The target is a universal stress protein from Alphaproteobacteria.

Target sequence: MIVDIQREQAPKNDGAEHLWKFMVVVDETPEFRRALRFAALRAARIKGGVVLLNIIPPADFQHWMAVENLMREEARQEMQPFLDELVAEVRALAGITPEVVVREGKPQDEILAQIEEDPDIHVLVLGAASEENPGPLVSAFSGPMLRKIHIPVLFVPGSLTDEEIDRLI

Starting minibinder sequence: SEEEEVKKAAKEFLKEHKEAFEKGFEIRLDIGITVYFKVSEEEFLDEDSSFYLLFKDFYLLKQ

Backbone model:
């Protein structure tokens, strides 16, 4: 158990570029793909990083611990090929390997927890579906959750094309 | 210097958007990308804050 000592004995990186990570919350929507593209290309420009946060929501079967454990394991196994695809996409877009973080819980709480645990996360990037129905995370972080978050939240419209996003980079 | 230029631009940005900073909600960027935050003017100008660093990133890239 020497990890604590090693962390305190790594001062050489103080003169190097600081990590600046964009966090993107993983889902299967097309607007997530817009947010992912923006975050990956921007991170590459500044030689920063990307964090892919996948959140497994709480199981509906709270009374049956054995069933709950099986459902959580099945959810992780079902998502792994998709997460591998996303890692490959970020590598292809930006030449960087993203960090993949899997958390279990309420999305809003786990997003805040990840930001608190990793001070190198400087921007939360979310995709916005539409003005009429932007999505639950967009609604939360444009309103009630905003006072709890200590980093900017950047919203990428799901309607943007690759070309429109690339012009901003 | 570049850092002095960025700091001056950040102060001008605060003046241009003062009401939004005081109310602590969105500022719309190019082509519908928006940034949501609730931050004081003091924290925005703190060169170590995520808000200043984001502003600096966009400012230098657009120049």
């Amino acid at each position: 158990m020497i990890v604590d000592i090693q962390r305190e004995q790594a001062p050489k990186n103080d003169g190097a570029e600081h990590l600046w990570k964009f966090m993107v919350v993983v889902d299967e929507t097309p607007e997530f793909r817009r947010a992912l593209r923006f975050a990956a290309l921007r991170a590459a420009r500044i030689k920063g990083g990307v964090v892919l946060l996948n959140i497994i929501p709480p199981a509906d079967f709270q009374h049956w611990m054995a069933v709950e454990n099986l459902m959580r394991e099945e959810a992780r196994q079902e998502m792994q090929p998709f997460l591998d695809e996303l890692v490959a996409e970020v590598r292809a877009l930006a030449g960087i390997t993203p960090e993949v973080v899997v958390r279990e819980g309420k999305p809003q709480d786990e997003i805040l927890a990840q930001i608190e645990e990793d001070p190198d996360i400087h921007v939360l990037v979310l995709g916005a579906a539409s003005e009429e129905n932007p999505g639950p995370l967009v609604s939360a972080f444009s309103g009630p959750m905003l006072r709890k978050i200590h980093i900017p939240v950047l919203f990428v419209p799901g309607s943007l094309t690759d070309e429109e996003i690339d012009r901003l980079i | 210097s570049e850092e002095e230029e960025v700091k001056k631009a950040a102060k001008e940005f605060l003046k241009e958007h003062k009401e939004a900073f005081e109310k602590g909600f969105e500022i719309r960027l190019d082509i519908g990308i928006t940034v949501y935050f609730k931050v004081s003017e003091e924290e925005f100008l703190d060169e170590d804050s995520s808000f200043y660093l984001l502003f600096k990133d966009f400012y230098l890239l657009k120049q």

All structures and binding effects described here are computed predictions, and none has been measured.

## Mutant 1: L54M, D57A

Introducing L54M and D57A into the starting binder is expected to reduce affinity. In the parent sequence, L54 rests against target W20 and P152, and D57 forms a salt bridge with target R42. Alanine cannot keep that bridge, which may contribute, but the mutant cannot be placed reliably on the target. The parent sequence is retained.

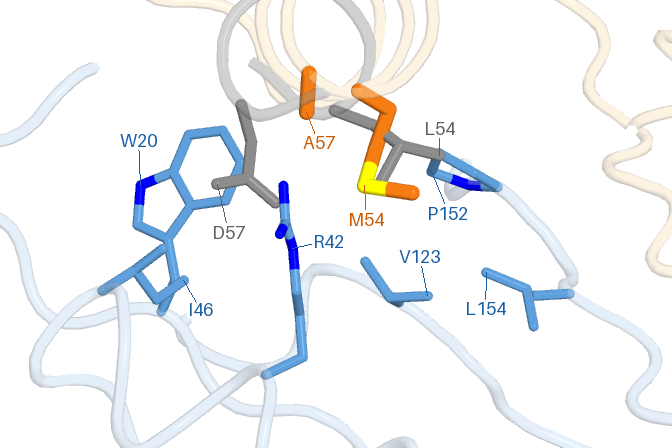
Binder mutations L54M and D57A near target W20, R42 and P152, with old side chains in gray, new ones in orange and target residues in blue. Here and below, any dashes link polar atoms that lie close in one sampled model; a bond that most other predictions lack is treated as absent in the text.

## Mutant 2: H17Q, T34V, V35I

With H17Q, T34V and V35I, predicted affinity is essentially unchanged, and the mutations are not kept. Binder residue 34 still hydrogen-bonds to target F155 through the backbone, an interaction that needs no threonine hydroxyl. I35 meets target L154 as valine does, and residue 17 stays outside the interface.

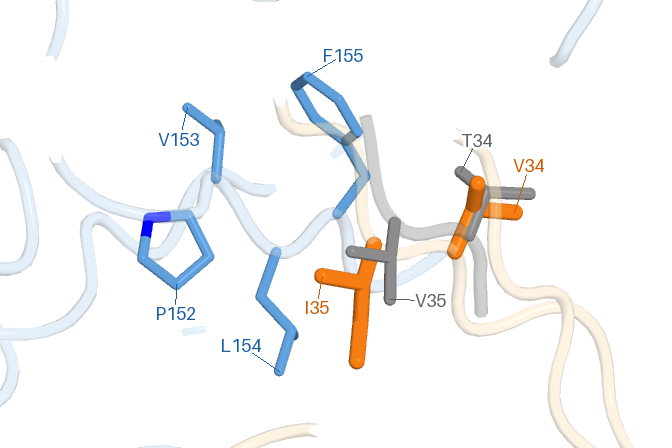
Binder T34V and V35I beside target P152, V153, L154 and F155.

## Mutant 3: I33F, T34M, V35L, L54W

The mutant carrying I33F, T34M, V35L and L54W is less likely to bind, by the model, and is set aside. The parent's I33 sits among target F38, L154, L160 and L168, while L54 adjoins target W20 and P152. Larger side chains may crowd these sites, though no dependable bound structure is available to confirm this.

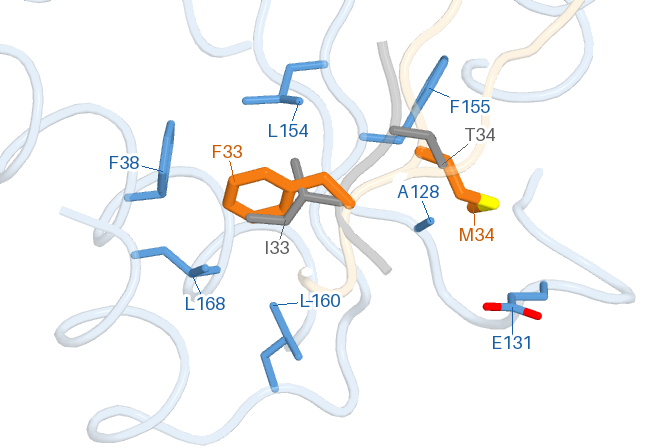
Binder I33F and T34M with target F38, L154, F155, L160 and L168.

## Mutant 4: L14V, I31G, T34S, D48N

Together, L14V, I31G, T34S and D48N are expected to enhance affinity, and this mutant becomes the parent sequence. Binder loop residue I31 lies against target E164 and L168, whereas G31 only grazes target P157, L160 and L168. S34 preserves the backbone bond to target F155, and binder residues 14 and 48 make no lasting contact. The contacts do not explain the gain, although glycine might ease the turn into the binding strand.

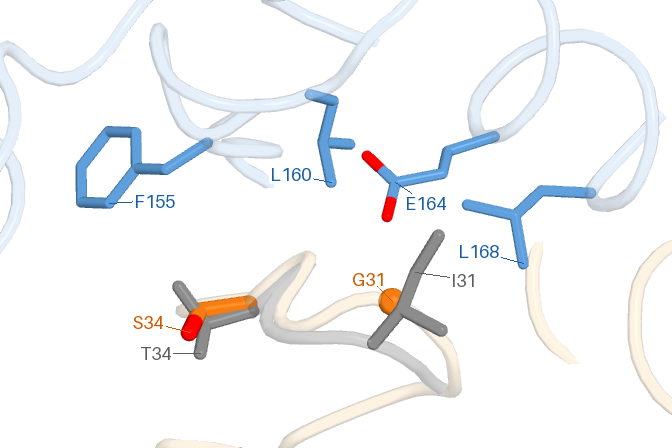
Binder I31G and T34S near target F155, L160, E164 and L168.

## Mutant 5: F37N, F51I, L53F

Computed binding goes down with F37N, F51I and L53F, so the parent sequence stands. Binder F51 spans target H150, I151 and P152, but isoleucine reaches only P152. N37 still meets target P152, F53 adds target I46 to the existing contact with W20, and the binder shifts. The smaller footprint at position 51 is one plausible cause.

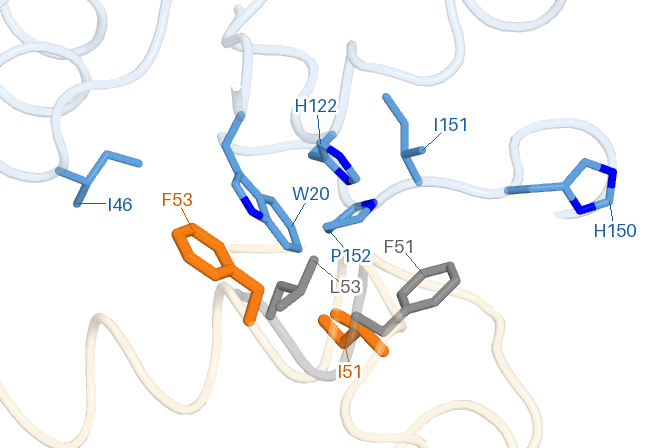
Binder F51I and L53F with target W20, I46, H150, I151 and P152.

## Mutant 6: V39T, L54F, F58M

Predicted affinity increases with V39T, L54F and F58M, and all are carried forward. On the binder's third helix, F54 keeps leucine's contact with target P152 but here loses target W20. M58 gives up target L154, the unchanged L53 gains target H122, and residue 39 remains off the interface. The helix may seat better, but the contacts single out no mutation.

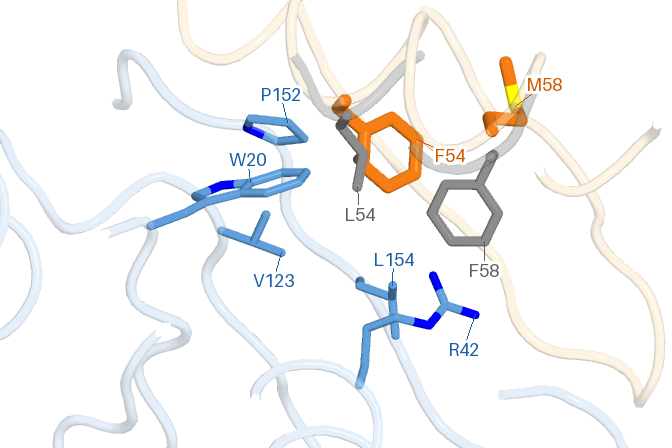
Binder L54F and F58M near target W20, V123, P152 and L154.

## Mutant 7: S50H, F51L

The pair S50H and F51L is expected to reduce affinity sharply and is discarded. In the parent sequence, S50 hydrogen-bonds to target H122 and fits against target I151, next to the patch covered by F51. The mutant has no well-defined placement. Histidine may be too large for the serine's site, and leucine may cover less surface than the ring.

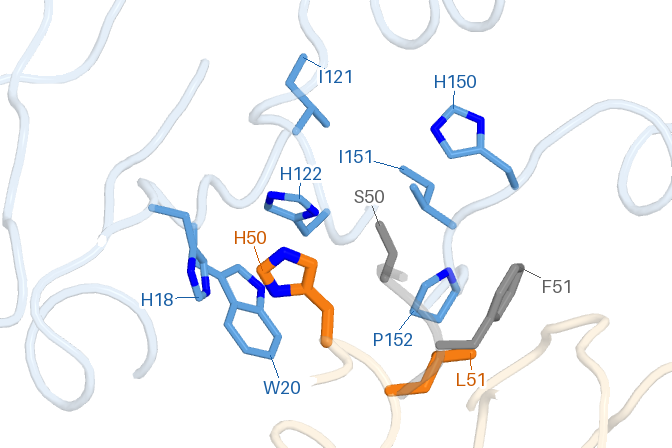
Binder S50H and F51L with target H122, H150, I151 and P152.

## Mutant 8: D30L, F51W

With D30L and F51W, computed binding goes down steeply, and neither is kept. Binder W51 retains the contacts with target H150, I151 and P152 and adds a hydrogen bond to the H150 backbone. L30 engages target L168 more fully than aspartate does. These apparent gains leave the decline unexplained.

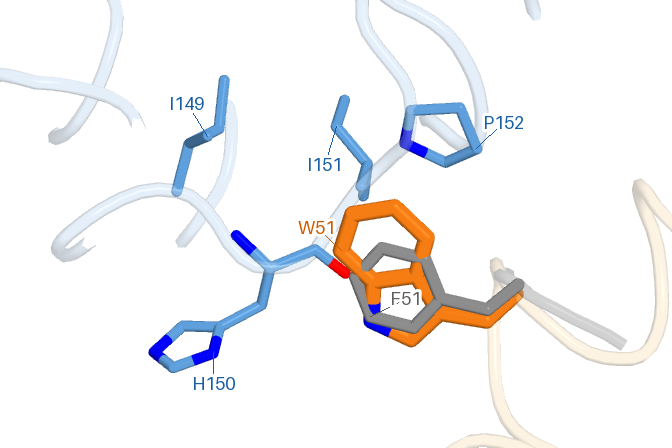
Binder F51W beside target I149, H150, I151 and P152.

## Mutant 9: G31Y, I33V, Y36F, F51L

Combining G31Y, I33V, Y36F and F51L makes the design far less likely to bind, by the model, and the parent sequence is retained. Binder Y31 gains a broad contact with target L160, E164, R167 and L168, and F36 keeps the tyrosine's partners. However, V33 loses target F38 and L160, and L51 loses target H150 and I151. Thinner packing at these hydrophobic positions may outweigh what the loop gains.

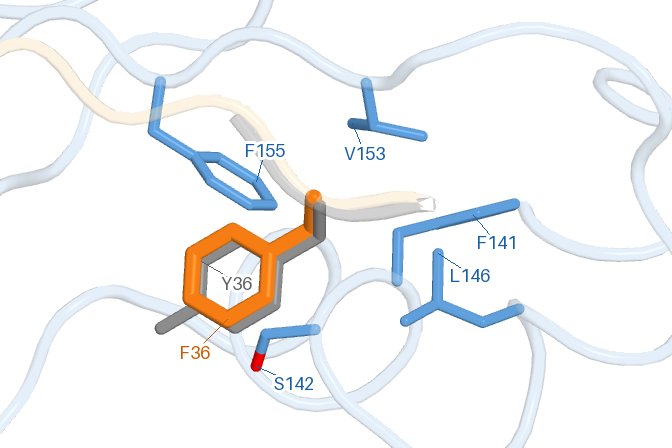
Binder Y36F near target S142, L146, V153 and F155.

## Mutant 10: Y36R, S50D, F51A, D57G

Predicted affinity decreases greatly for Y36R, S50D, F51A and D57G, which are dropped. Binder A51 loses the whole target patch from H150 to P152, and G57 loses both target W20 and the salt bridge to R42. R36 keeps the tyrosine's contacts, D50 hydrogen-bonds to target H122 and H150, and the binder changes position. Truncating residues 51 and 57 probably removes important support from the helix.

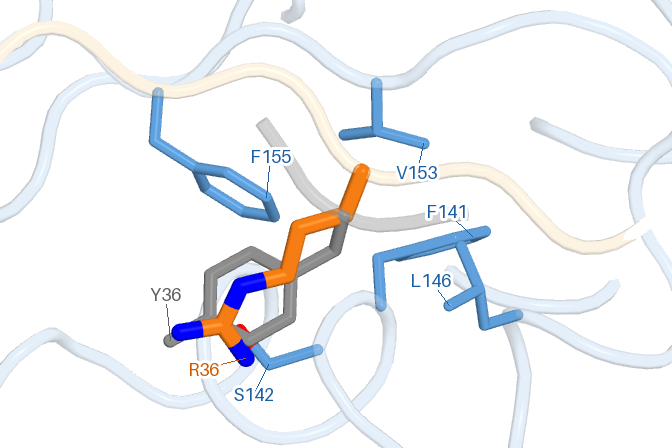
Binder Y36R with target F141, S142, L146, V153 and F155.

## Mutant 11: G32W, S34R

The strand mutations G32W and S34R are expected to reduce affinity and are not adopted. Binder G32 only skims target F155 and P157, whereas tryptophan lies across target L160, E164 and L168. R34 keeps the backbone bond and adds a salt bridge to target E131. Binder I33 meanwhile loses target L160, suggesting that the tryptophan competes with its neighbor for the same surface.

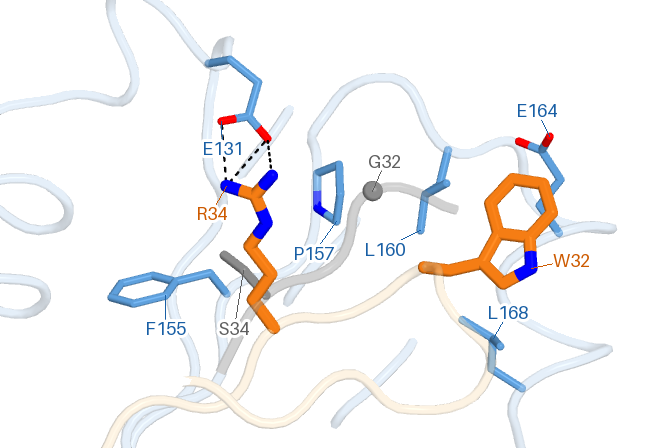
Binder S34R and G32W near target E131, F155, L160, E164 and L168.

## Mutant 12: D30E, F37Y, F51L, D57E

D30E, F37Y, F51L and D57E bring a large decrease in predicted affinity, leaving the parent sequence in place. The parent's D30 and F37 make only marginal contact, while F51 covers target H150 to P152 and D57 pairs with target R42. The mutant's bound arrangement is too uncertain to interpret. Loss of the ring at position 51 is a possible cause, consistent with the earlier F51L mutants.

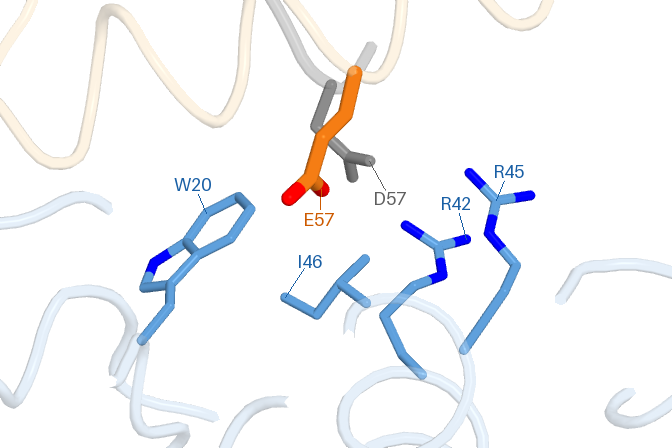
Binder D57E, with the mutant overlaid on the parent's pose, near target W20, R42, R45 and I46.

## Mutant 13: S34R, K38M, S50D, D57Q

The model rates the mutant with S34R, K38M, S50D and D57Q as much less likely to bind, and it is rejected. Binder R34 again pairs with target E131, and M38 replaces a positive charge near target R147 with nonpolar contacts to L146 and R147. Against this, Q57 loses the salt bridge to target R42, D50 keeps target H122 but loses I151, and the binder shifts. The losses on the helix may dominate.

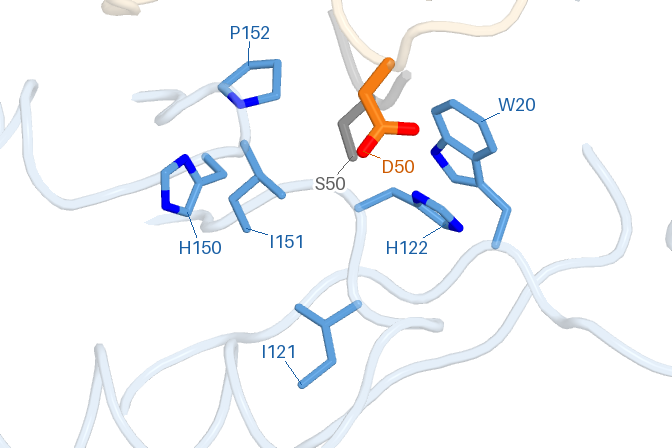
Binder S50D with target W20, H122, H150 and I151.

## Mutant 14: Y36E, S50D

Computed binding goes down markedly with Y36E and S50D, and the parent sequence stands. Binder E36 still meets target S142, L146 and F155 and keeps the backbone bond to V153. D50 retains target H122 and I151, although binder L53 loses H122. With so little change in contacts, the penalty may come from partly burying carboxylates against nonpolar side chains.

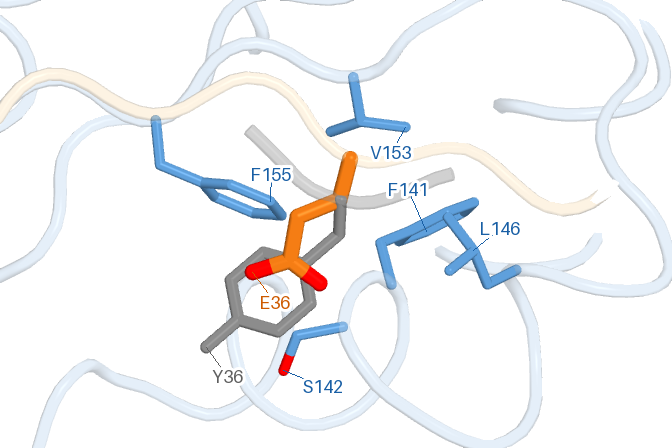
Binder Y36E beside target S142, L146, V153 and F155.

## Mutant 15: D30W, F37L, L61E

D30W, F37L and L61E are expected to reduce affinity substantially and are discarded. Each replaces a glancing contact with a firmer one: W30 with target L168, L37 with target P152, and E61 through salt bridges to target R42 and R45. Binder L53 loses target H122, but the contacts otherwise offer little explanation. Complementary charges do not ensure a better prediction.

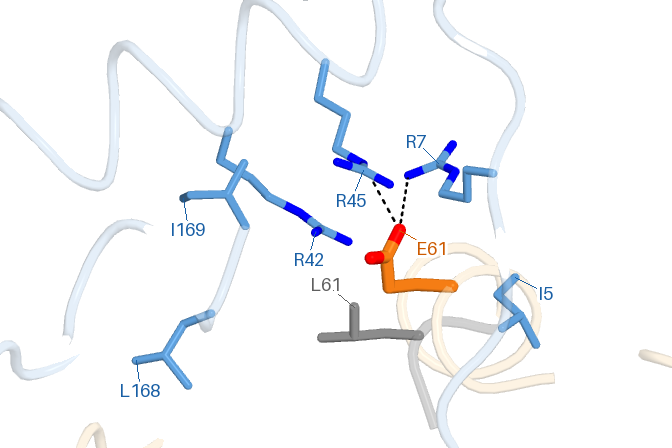
Binder L61E near target R42, R45, L168 and I169.

## Mutant 16: D30E, L61K

With D30E and L61K, computed binding goes up, and the mutant becomes the parent sequence. The longer E30 settles against target L168, which aspartate only brushes. Where L61 lightly meets target R42 and R45, K61 lies along R42 and hydrogen-bonds to the backbone of target L168. These interactions may outweigh the repulsion between lysine and arginine, though the contributions of the two mutations cannot be separated.

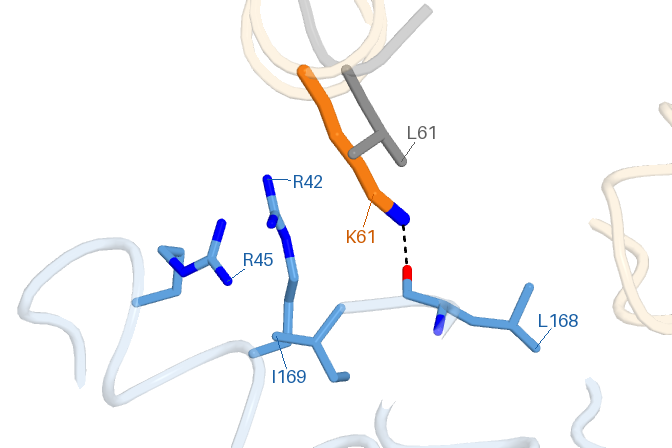
Binder L61K near target R42, R45, L168 and I169.

## Mutant 17: K7M, F25A, E47P

Predicted affinity decreases sharply with K7M, F25A and E47P, so none is kept. These binder positions make no persistent target contact before or after mutation, and the interface does not account for the result. Removing a large hydrophobic side chain from the first strand, or placing proline in a loop, could disturb the binder's own fold.

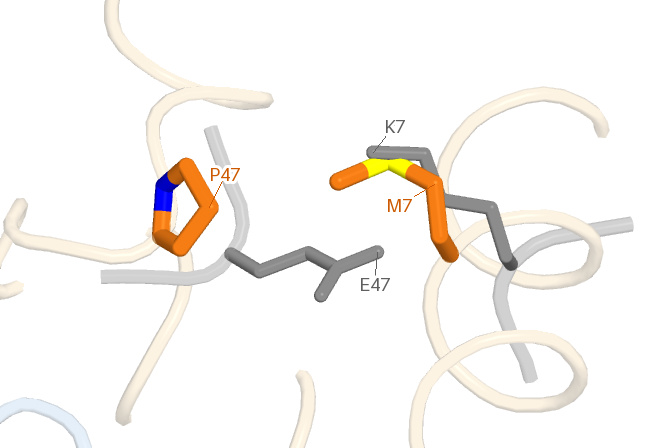
Binder E47P and K7M, with no target residue close enough to be drawn.

## Mutant 18: F25A, K62S

F25A with K62S leaves the design far less likely to bind, by the model, and the parent sequence is retained. Binder A25 makes a faint new contact with target L146, and residue 62 stays clear of the interface. Elsewhere, F37 loses target P152 and L53 loses target H122. Both F25A mutants fare badly, suggesting a structural role for this phenylalanine, although it is never changed alone.

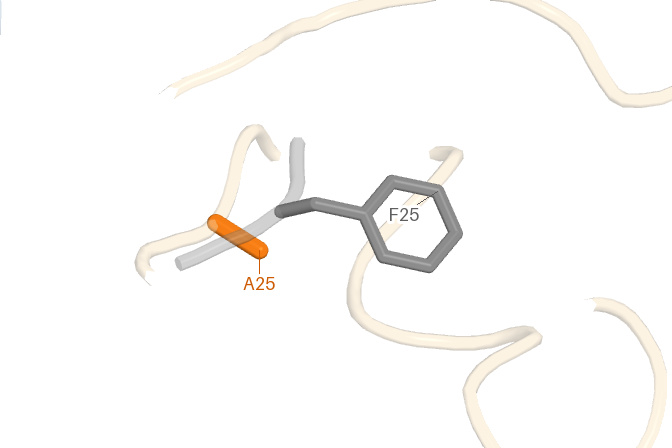
Binder F25A, with no target residue near enough to appear.

## The resulting design

The best design is mutant 16, whose predicted affinity is far higher than that of the starting binder. It carries L14V, D30E, I31G, T34S, V39T, D48N, L54F, F58M and L61K, and its interface is modelled with confidence.

Final sequence: SEEEEVKKAAKEFVKEHKEAFEKGFEIRLEGGISVYFKTSEEEFLDENSSFYLFFKDMYLKKQ

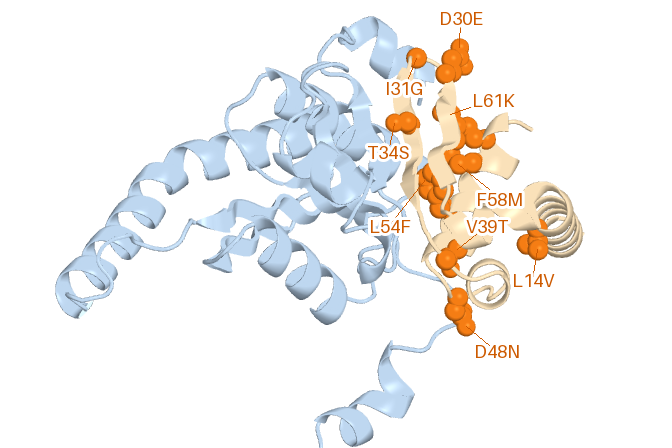
The whole final complex, with the target in pale blue, the binder in pale orange and side chains that differ from the start as orange spheres.

## What the predictions favor

The predictions favor a binder strand that pairs with the target strand from V153 to F155, using the backbone of binder residues 34 and 36. Serine suffices at position 34. Isoleucine suits position 33, among target F38, L154, L160 and L168, and valine or isoleucine at 35 covers target L154. Tyrosine is favored at 36, against target S142, L146 and F155, with phenylalanine at 37 against target P152.

On the third helix, the favored pattern is a small hydrogen-bonding serine at 50 for target H122, phenylalanine at 51 for target H150 to P152, and aspartate at 57 for target R42. Every mutant that alters one of these has lower predicted affinity, although each carries more than one mutation. Hydrophobic L53 and F54 complete this face around target W20 in the final design. At the edge of the interface, binder G31 appears in one improved mutant, and E30 with K61 in another.

The predictions argue against charged residues at binder positions 36 and 50, resizing I33 or F51, giving up the D57 salt bridge, and truncating F25 despite its lack of steady target contact. Bulky hydrophobic residues at binder positions 30 to 32 and extra salt bridges from positions 34 or 61 add contacts, yet occur only in mutants with weaker computed binding.